Designing a nanobody against a Lineus longissimus universal stress protein

The chemical problem at this site was to cover greasy, largely helical surface while also satisfying the charged side chains and backbone of nearby strands. The target was the YxiE-like universal stress protein, isoform X1, of Lineus longissimus, possibly just one domain of it.

Target sequence: MADTEPTRTVAIAIDQSEYFRHALEFYCNIAHQPGSKVLVLHIVDPLYLTSLVASAGFGQGGALAALPSSHWQQMAAEQKEKIRQLKTKLEPLFEGKSIPRHWRVIETTAAPGEAIVATANEVGASLIVVGSRGQGAVRRTILGSVSDYVLHHAKVPVLVSHGRH

Starting nanobody: QVQLQESGGGLVQAGGSLRLSCAASGTITTNDVMGWYRQAPGKEREFVATISYFGSTEYADSVKGRFTISRDNAKNTVYLQMNSLKPEDTAVYYCAVFRPDDFDPGDITAYWGQGTQVTVSS

Modelled complex:
Amino acid sequence: MADTEPTRTVAIAIDQSEYFRHALEFYCNIAHQPGSKVLVLHIVDPLYLTSLVASAGFGQGGALAALPSSHWQQMAAEQKEKIRQLKTKLEPLFEGKSIPRHWRVIETTAAPGEAIVATANEVGASLIVVGSRGQGAVRRTILGSVSDYVLHHAKVPVLVSHGRH
Amino acid sequence: QVQLQESGGGLVQAGGSLRLSCAASGTITTNDVMGWYRQAPGKEREFVATISYFGSTEYADSVKGRFTISRDNAKNTVYLQMNSLKPEDTAVYYCAVFRPDDFDPGDITAYWGQGTQVTVSS
């Protein structure tokens, strides 16, 4: 049957933890269906984006007139390298699967779950995929703070992967 | 694709207060930073304050403690409450939206409003 129209967007959160890596792996191997495209959401520590804008100079007409400090430039390069390294580590999970995808980095001081839900709403995602826990998760809980927030606040189905060892 | 409409400028005596508003039309992403810049005659456009979608703020040293930036994400509107105004605050105030690239956040597109005049008389 020819499918002339529907493209579903699936928002998949990642971080350095094996739980979110396993969630992405499960989606790619098991849950993915043709007609879906993936938005990979990489939530990172703040690179001080508001500080970048604050420290950059703008001339008449709003054109950039001065670059931020050398210390900021070094921090930006380090964060860019961390972002590149995680993408390089995870991209092989998509190999051979013909999964259209786009990567988006989100810097936030807010709880990552809030950023995930807000971004999923913005892009009109039909499904949100998260790991059951993330970096720094308290093992006493069944769900980490991120997955717990997403489950309670998402307006679309949520797939929570517990991962396997 | 973002259009910005400022309001709230005007003439005020030193020590007084003004509140600037800026409504953004078009799509605003959760990565967009909104802010205020100002430009006095013969000077470069200078930073005043910024606020992220999630509420993180920065202020120029010259306005800390006197100015407060806030943001209503439901209305895509940013505000600048300016208290204890000084003649040195006289400038055209520009609303801005800064949009980072999705993968290279150092690559920023800036959208600017038309500006609103603030004049502080002694």
């Amino acid at each position: 049957m020819a499918d002339t129209e529907p493209t579903r967007t699936v928002a998949i959160a990642i971080d350095q933890s094996e739980y979110f890596r396993h969630a992405l792996e499960f989606y790619c191997n098991i849950a993915h269906q043709p007609g879906s495209k993936v938005l990979v959401l990489h939530i990172v520590d703040p690179l001080y984006l508001t500080s970048l804008v604050a420290s950059a100079g703008f001339g008449q007409g709003g054109a950039l007139a001065a670059l931020p400090s050398s210390h900021w430039q070094q921090m930006a390069a380090e964060q860019k390298e961390k972002i590149r390294q995680l993408k390089t580590k995870l991209e092989p999970l998509f190999e051979g699967k013909s999964i259209p995808r786009h990567w988006r980095v989100i810097e936030t001081t807010a709880a990552p779950g809030e950023a995930i839900v807000a971004t999923a709403n913005e892009v009109g995602a039909s499904l949100i995929v998260v790991g059951s826990r993330g970096q720094g998760a308290v093992r006493r809980t069944i769900l980490g703070s991120v997955s717990d927030y997403v489950l309670h606040h998402a307006k679309v189905p949520v797939l929570v992967s517990h991962g396997r060892h | 694709q973002v259009q910005l409409q400022e309001s709230g400028g005007g003439l005020v005596q030193a020590g007084g207060s003004l509140r600037l508003s800026c409504a953004a039309s078009g799509t605003i992403t959760t990565n967009d930073v909104m802010g205020w810049y100002r430009q006095a005659p013969g000077k470069e456009r200078e930073f005043v304050a910024t606020i992220s979608y999630f509420g993180s703020t920065e202020y120029a040293d010259s306005v800390k403690g006197r100015f407060t930036i806030s943001r209503d994400n439901a209305k895509n509107t940013v505000y600048l409450q300016m208290n204890s105004l000084k003649p040195e605050d006289t400038a055209v105030y520009y609303c801005a939206v800064f949009r980072p690239d999705d993968f290279d956040p150092g690559d920023i597109t800036a959208y600017w409003g038309q500006g609103t005049q603030v004049t502080v008389s002694s």

Every structure and binding effect here came from computation, not measurement. Numbering runs sequentially along each chain, with no antibody scheme. Each variant was built on and compared with the baseline, the best design up to that point.

1. The first variant changed F to N at position 54, in CDR2, where the ring had rested on target A115. Under this change, predicted binding was worse. N54 only grazed target T108, and a few contacts gained elsewhere did not compensate. A small amide probably made a poor cover for this nonpolar spot.

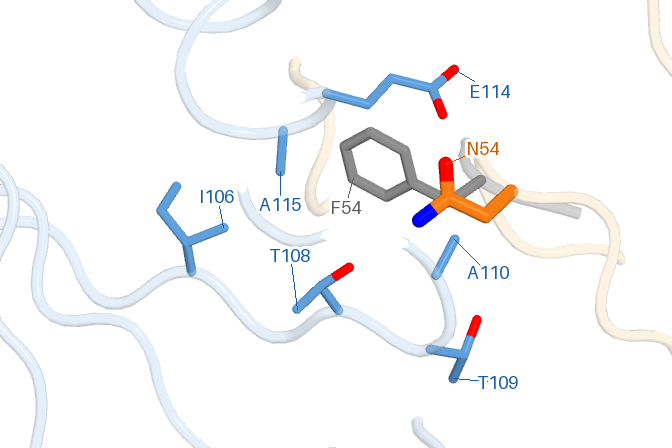
F to N at position 54 near target T108 and A115, with the old side chain gray, the new one orange and target residues blue. In every panel, a dashed line is a polar contact in that particular model; the text follows the consensus of the predictions, so the two can differ.

2. This variant combined V to I at position 33, in CDR1, with F to Y at position 54. The valine had touched target L49 and T50, and the phenylalanine target A115. There was reason to expect stronger binding, and the pair entered the baseline. I33 kept the same partners, while Y54 spread across target E114, A115 and A118. Broader coverage may have helped, but neither change was tested alone.

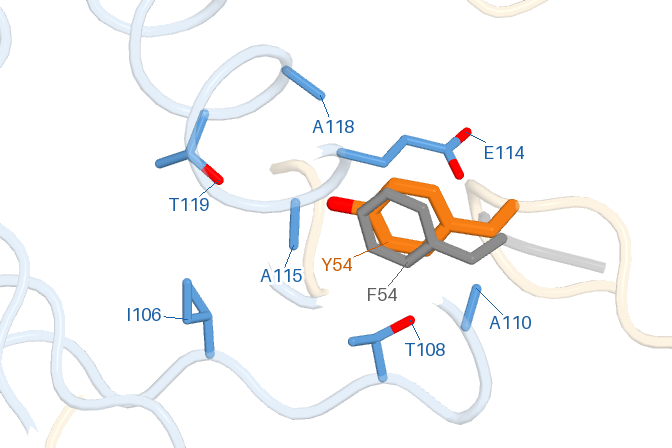
F to Y at position 54, near target E114, A115 and A118.

3. E to N at position 58 altered a CDR2 residue that had leaned on target T50 and S51 and hydrogen-bonded to the latter. Upon this change, the complex was predicted to form less readily. N58 touched only target T50, presumably because it was too short to reach the serine.

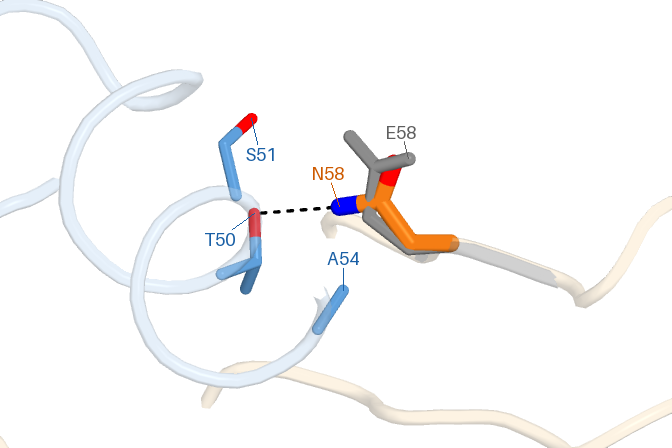
E to N at position 58 near target T50 and S51, with the old binder laid onto the new pose.

4. T to F at position 29 replaced a CDR1 threonine lying against target E122. What this did, basically, was reduce predicted binding. F29 met the same glutamate and found no new partner. The contacts did not explain the loss, though an acidic neighbour offers a large hydrophobic ring little.

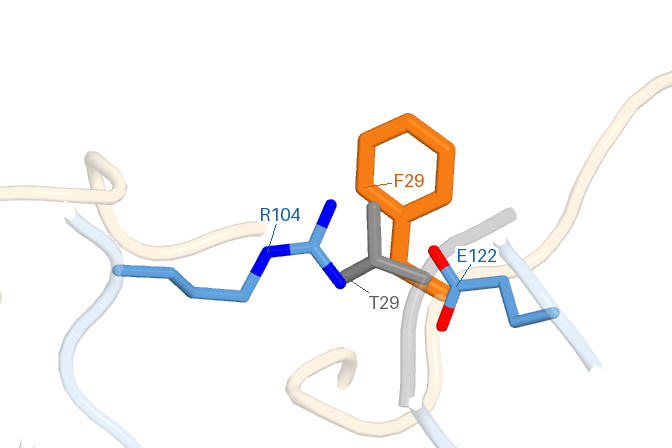
T to F at position 29, near target R104 and E122.

5. Two CDR3 changes came together, F to Y at position 98 and D to S at position 102. F98 had sat against target V53 and F58. D102 had formed a salt bridge with target R104, a hydrogen bond to H102 and a backbone pairing with V105. With both changes made, recognition was expected to deteriorate sharply. No reliable complex emerged, so the blame could not be divided, although serine could not have kept the salt bridge.

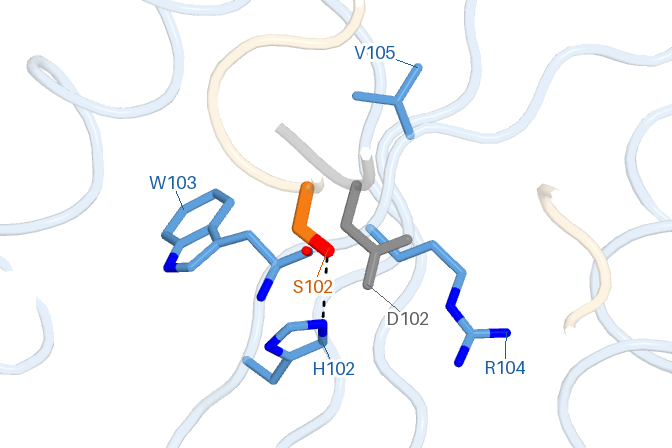
D to S at position 102, near target H102, R104 and V105.

6. D to N at position 102 swapped the carboxylate facing target H102 and R104 for an amide of similar size. Under this change, computed binding was far worse, with no dependable placement of the nanobody. Since the shape hardly differed, the lost charge was a likely contributor.

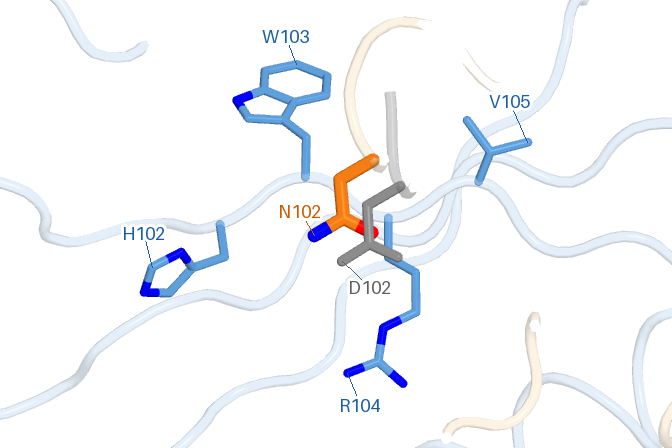
D to N at position 102, beside target H102 and R104.

7. This variant paired S to I at position 52 with E to T at position 58. The serine had only brushed target T50, while the glutamate had held the hydrogen bond to target S51. There was reason to expect much weaker binding. The binding mode was too uncertain to read. Shortening residue 58 may have hurt again, but crowding from the isoleucine was also possible.

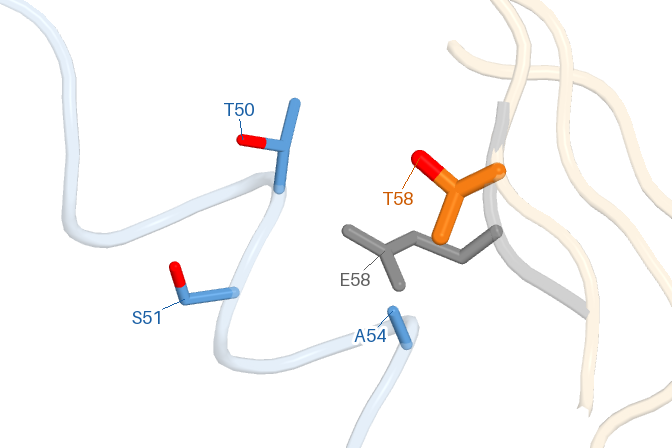
E to T at position 58, near target T50, S51 and A54.

8. G to P at position 106 replaced a CDR3 glycine in faint contact with target L47 and W72. Upon this change, the modelled complex formed far less readily, and its geometry was unreliable. Proline restricts the backbone and removes its NH, which may have disrupted the loop's shape.

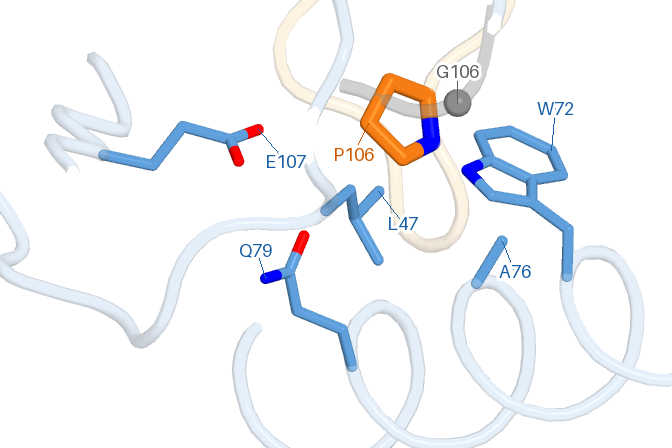
G to P at position 106 near target L47 and W72, with the variant laid onto the earlier design's pose.

9. F to I at position 103 altered a CDR3 residue that had lain against target I83 and K87. What this did, basically, was boost predicted binding greatly, and it was carried forward. I103 settled against target W103 instead. The compact, branched side chain may have fitted better beside the target strand, and it favors the extended backbone used in strand pairing.

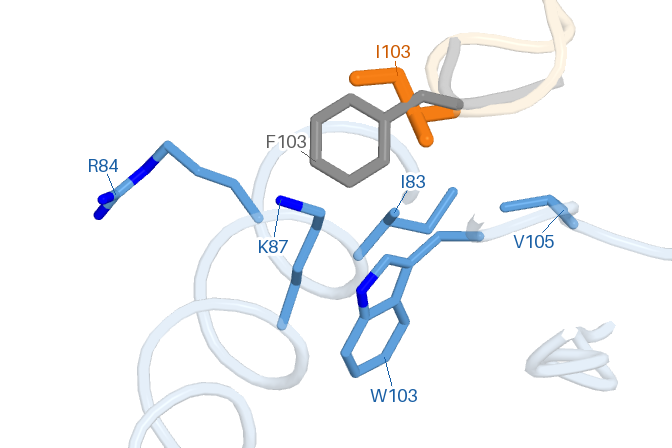
F to I at position 103, among target I83, K87 and W103.

10. D to E at position 102 lengthened the acid engaging target H102 and R104 by one methylene. With this change made, recognition was expected to deteriorate severely. Yet E102 kept every interaction, including the salt bridge and the backbone pairing with target V105, so the contacts did not explain the result. Perhaps the longer chain held them only with strain; charge alone was evidently not enough.

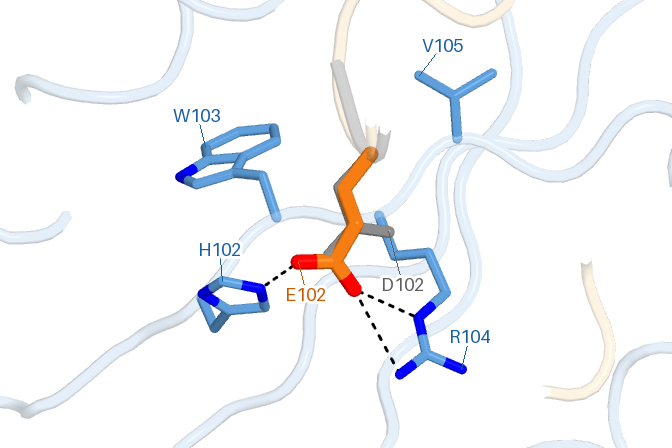
D to E at position 102, beside target H102, R104 and V105.

11. T to M at position 30 replaced a CDR1 threonine that had touched target A118 and E122 and hydrogen-bonded to T119 and E122. Under this change, predicted binding was much worse, and no trustworthy arrangement was found. Methionine is longer and lacks the hydroxyl, so it probably could not reproduce that close polar fit.

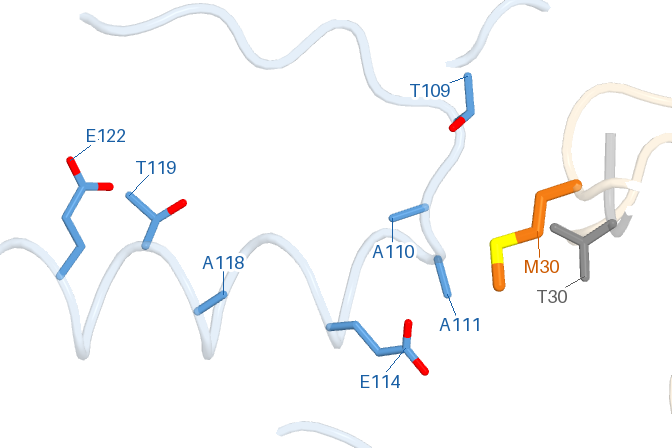
T to M at position 30, near target A118, T119 and E122.

12. D to S at position 102 was combined with P to L at position 105. The aspartate had bridged to target R104, and the proline had nestled against target L47, I83 and V105. There was reason to expect far weaker binding. The model gave no credible complex. Losing the aspartate could have been enough, so the proline's own importance remained unknown.

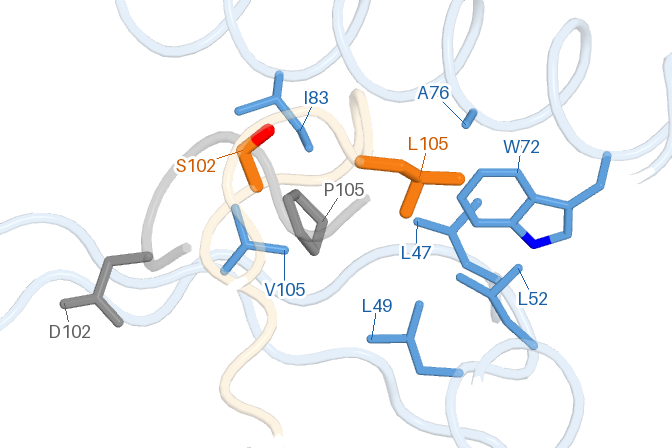
P to L at position 105 and D to S at position 102, with target L47, I83 and V105 drawn and the variant laid onto the earlier design's pose.

13. S to P at position 56 came with D to E at position 102. The serine had scarcely reached target T50, while the aspartate had engaged target H102, R104 and V105. Upon these changes, the complex was predicted to form much less readily, and its structure stayed uncertain. Glutamate had already been costly alone, so little could be concluded about the proline.

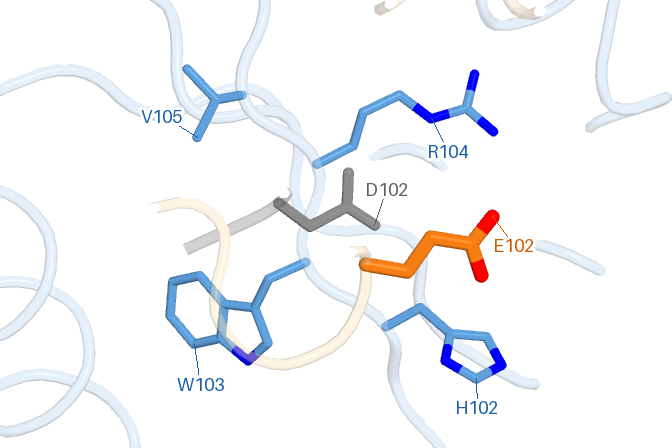
D to E at position 102, near target H102, W103 and R104.

14. T to D at position 50 altered a binder threonine in light contact with target T50, V53 and A54. What this did, basically, was cut predicted binding heavily, leaving no convincing docked structure. A carboxylate there would probably have been buried against uncharged residues with nothing to offset it.

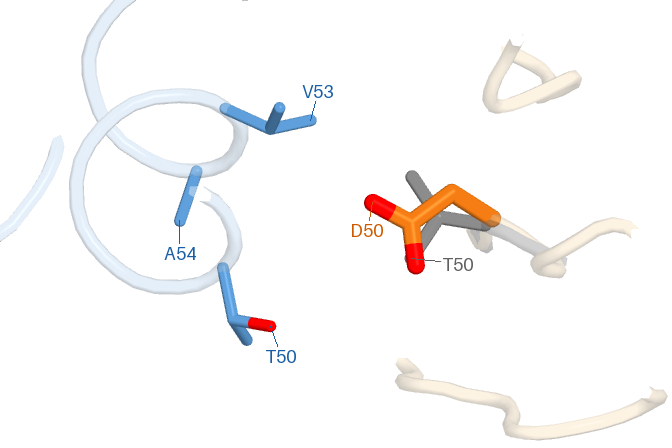
T to D at binder position 50, facing target T50, V53 and A54.

15. G to F at position 106 put a ring where glycine had just skimmed target L47 and W72. With this change made, recognition was expected to improve, and it joined the baseline. F106 contacted target L47, L49, W72, M75, A76 and Q79, while binder I108 gained a backbone pairing with target L64. The ring apparently filled a vacant, mostly hydrophobic pocket, without the backbone restriction that proline had imposed.

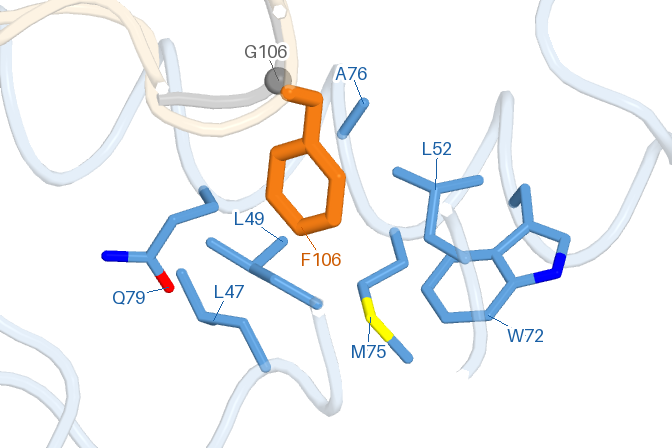
G to F at position 106, among target L47, L49, W72, M75, A76 and Q79.

16. D to Q at position 102 placed a longer, neutral amide where the acid had engaged target H102 and R104. Under this change, computed binding was worse. Q102 kept the backbone pairing with target V105 and hydrogen-bonded to R104, but lost the salt bridge and the histidine contact. The drop was milder than with asparagine or glutamate, though the baseline differed. Together, these results suggested that both charge and length mattered.

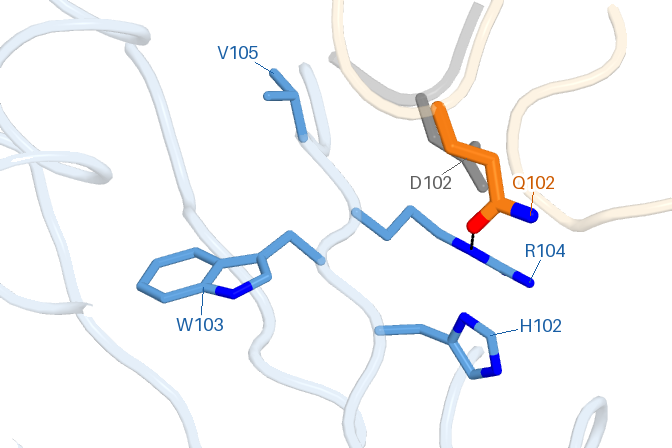
D to Q at position 102, near target H102, R104 and V105.

17. This variant made two reversions, I to V at position 33 and F to G at position 106. The isoleucine had touched target L49 and T50, and the ring had occupied the pocket around target W72. There was reason to expect much weaker binding. V33 kept the same partners, whereas G106 only grazed target L47, W72 and A76. The emptied pocket was the likelier cause, given variant 15, but the valine may have contributed.

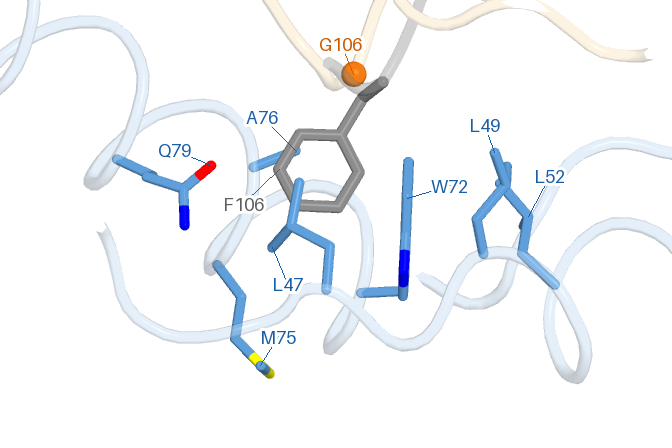
F to G at position 106, near target L47, W72 and A76.

The best design overall was variant 15, carrying I33, Y54, I103 and F106. It had a confidently modelled interface and was predicted to bind far better than the starting nanobody.

Final sequence: QVQLQESGGGLVQAGGSLRLSCAASGTITTNDIMGWYRQAPGKEREFVATISYYGSTEYADSVKGRFTISRDNAKNTVYLQMNSLKPEDTAVYYCAVFRPDDIDPFDITAYWGQGTQVTVSS

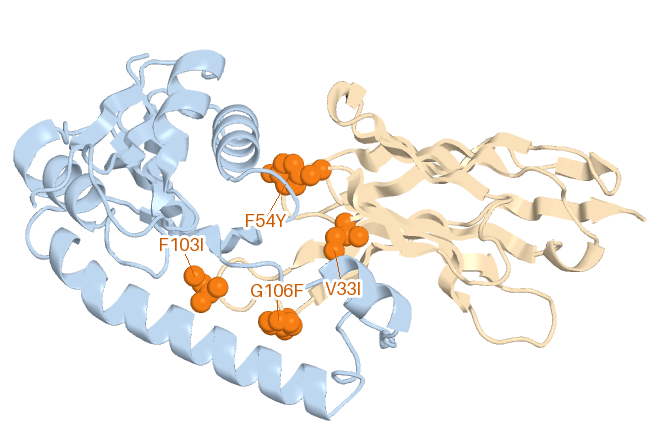
The whole final complex, with the target pale blue, the binder pale orange and side chains that differ from the start as orange spheres.

For this target, the predictions favored a CDR3 combining a precise polar anchor with well-fitted hydrophobic groups: aspartate at 102 against target H102 and R104, compact isoleucine at 103 beside target W103, and phenylalanine at 106 in the pocket around target W72. Binder I33, F98 and I108 covered the greasy stretch from target L49 to F58, though their individual contributions were not isolated. Elsewhere, the models preferred threonine at 30 for hydrogen bonds to target T119 and E122, an aromatic ring at 54 over target A115, and glutamate at 58 to reach target S51. They disfavored every replacement tried at 102, even conservative ones, along with large hydrophobic residues at 29 or 30, shorter side chains at 58, a negative charge at binder position 50 and proline at 106.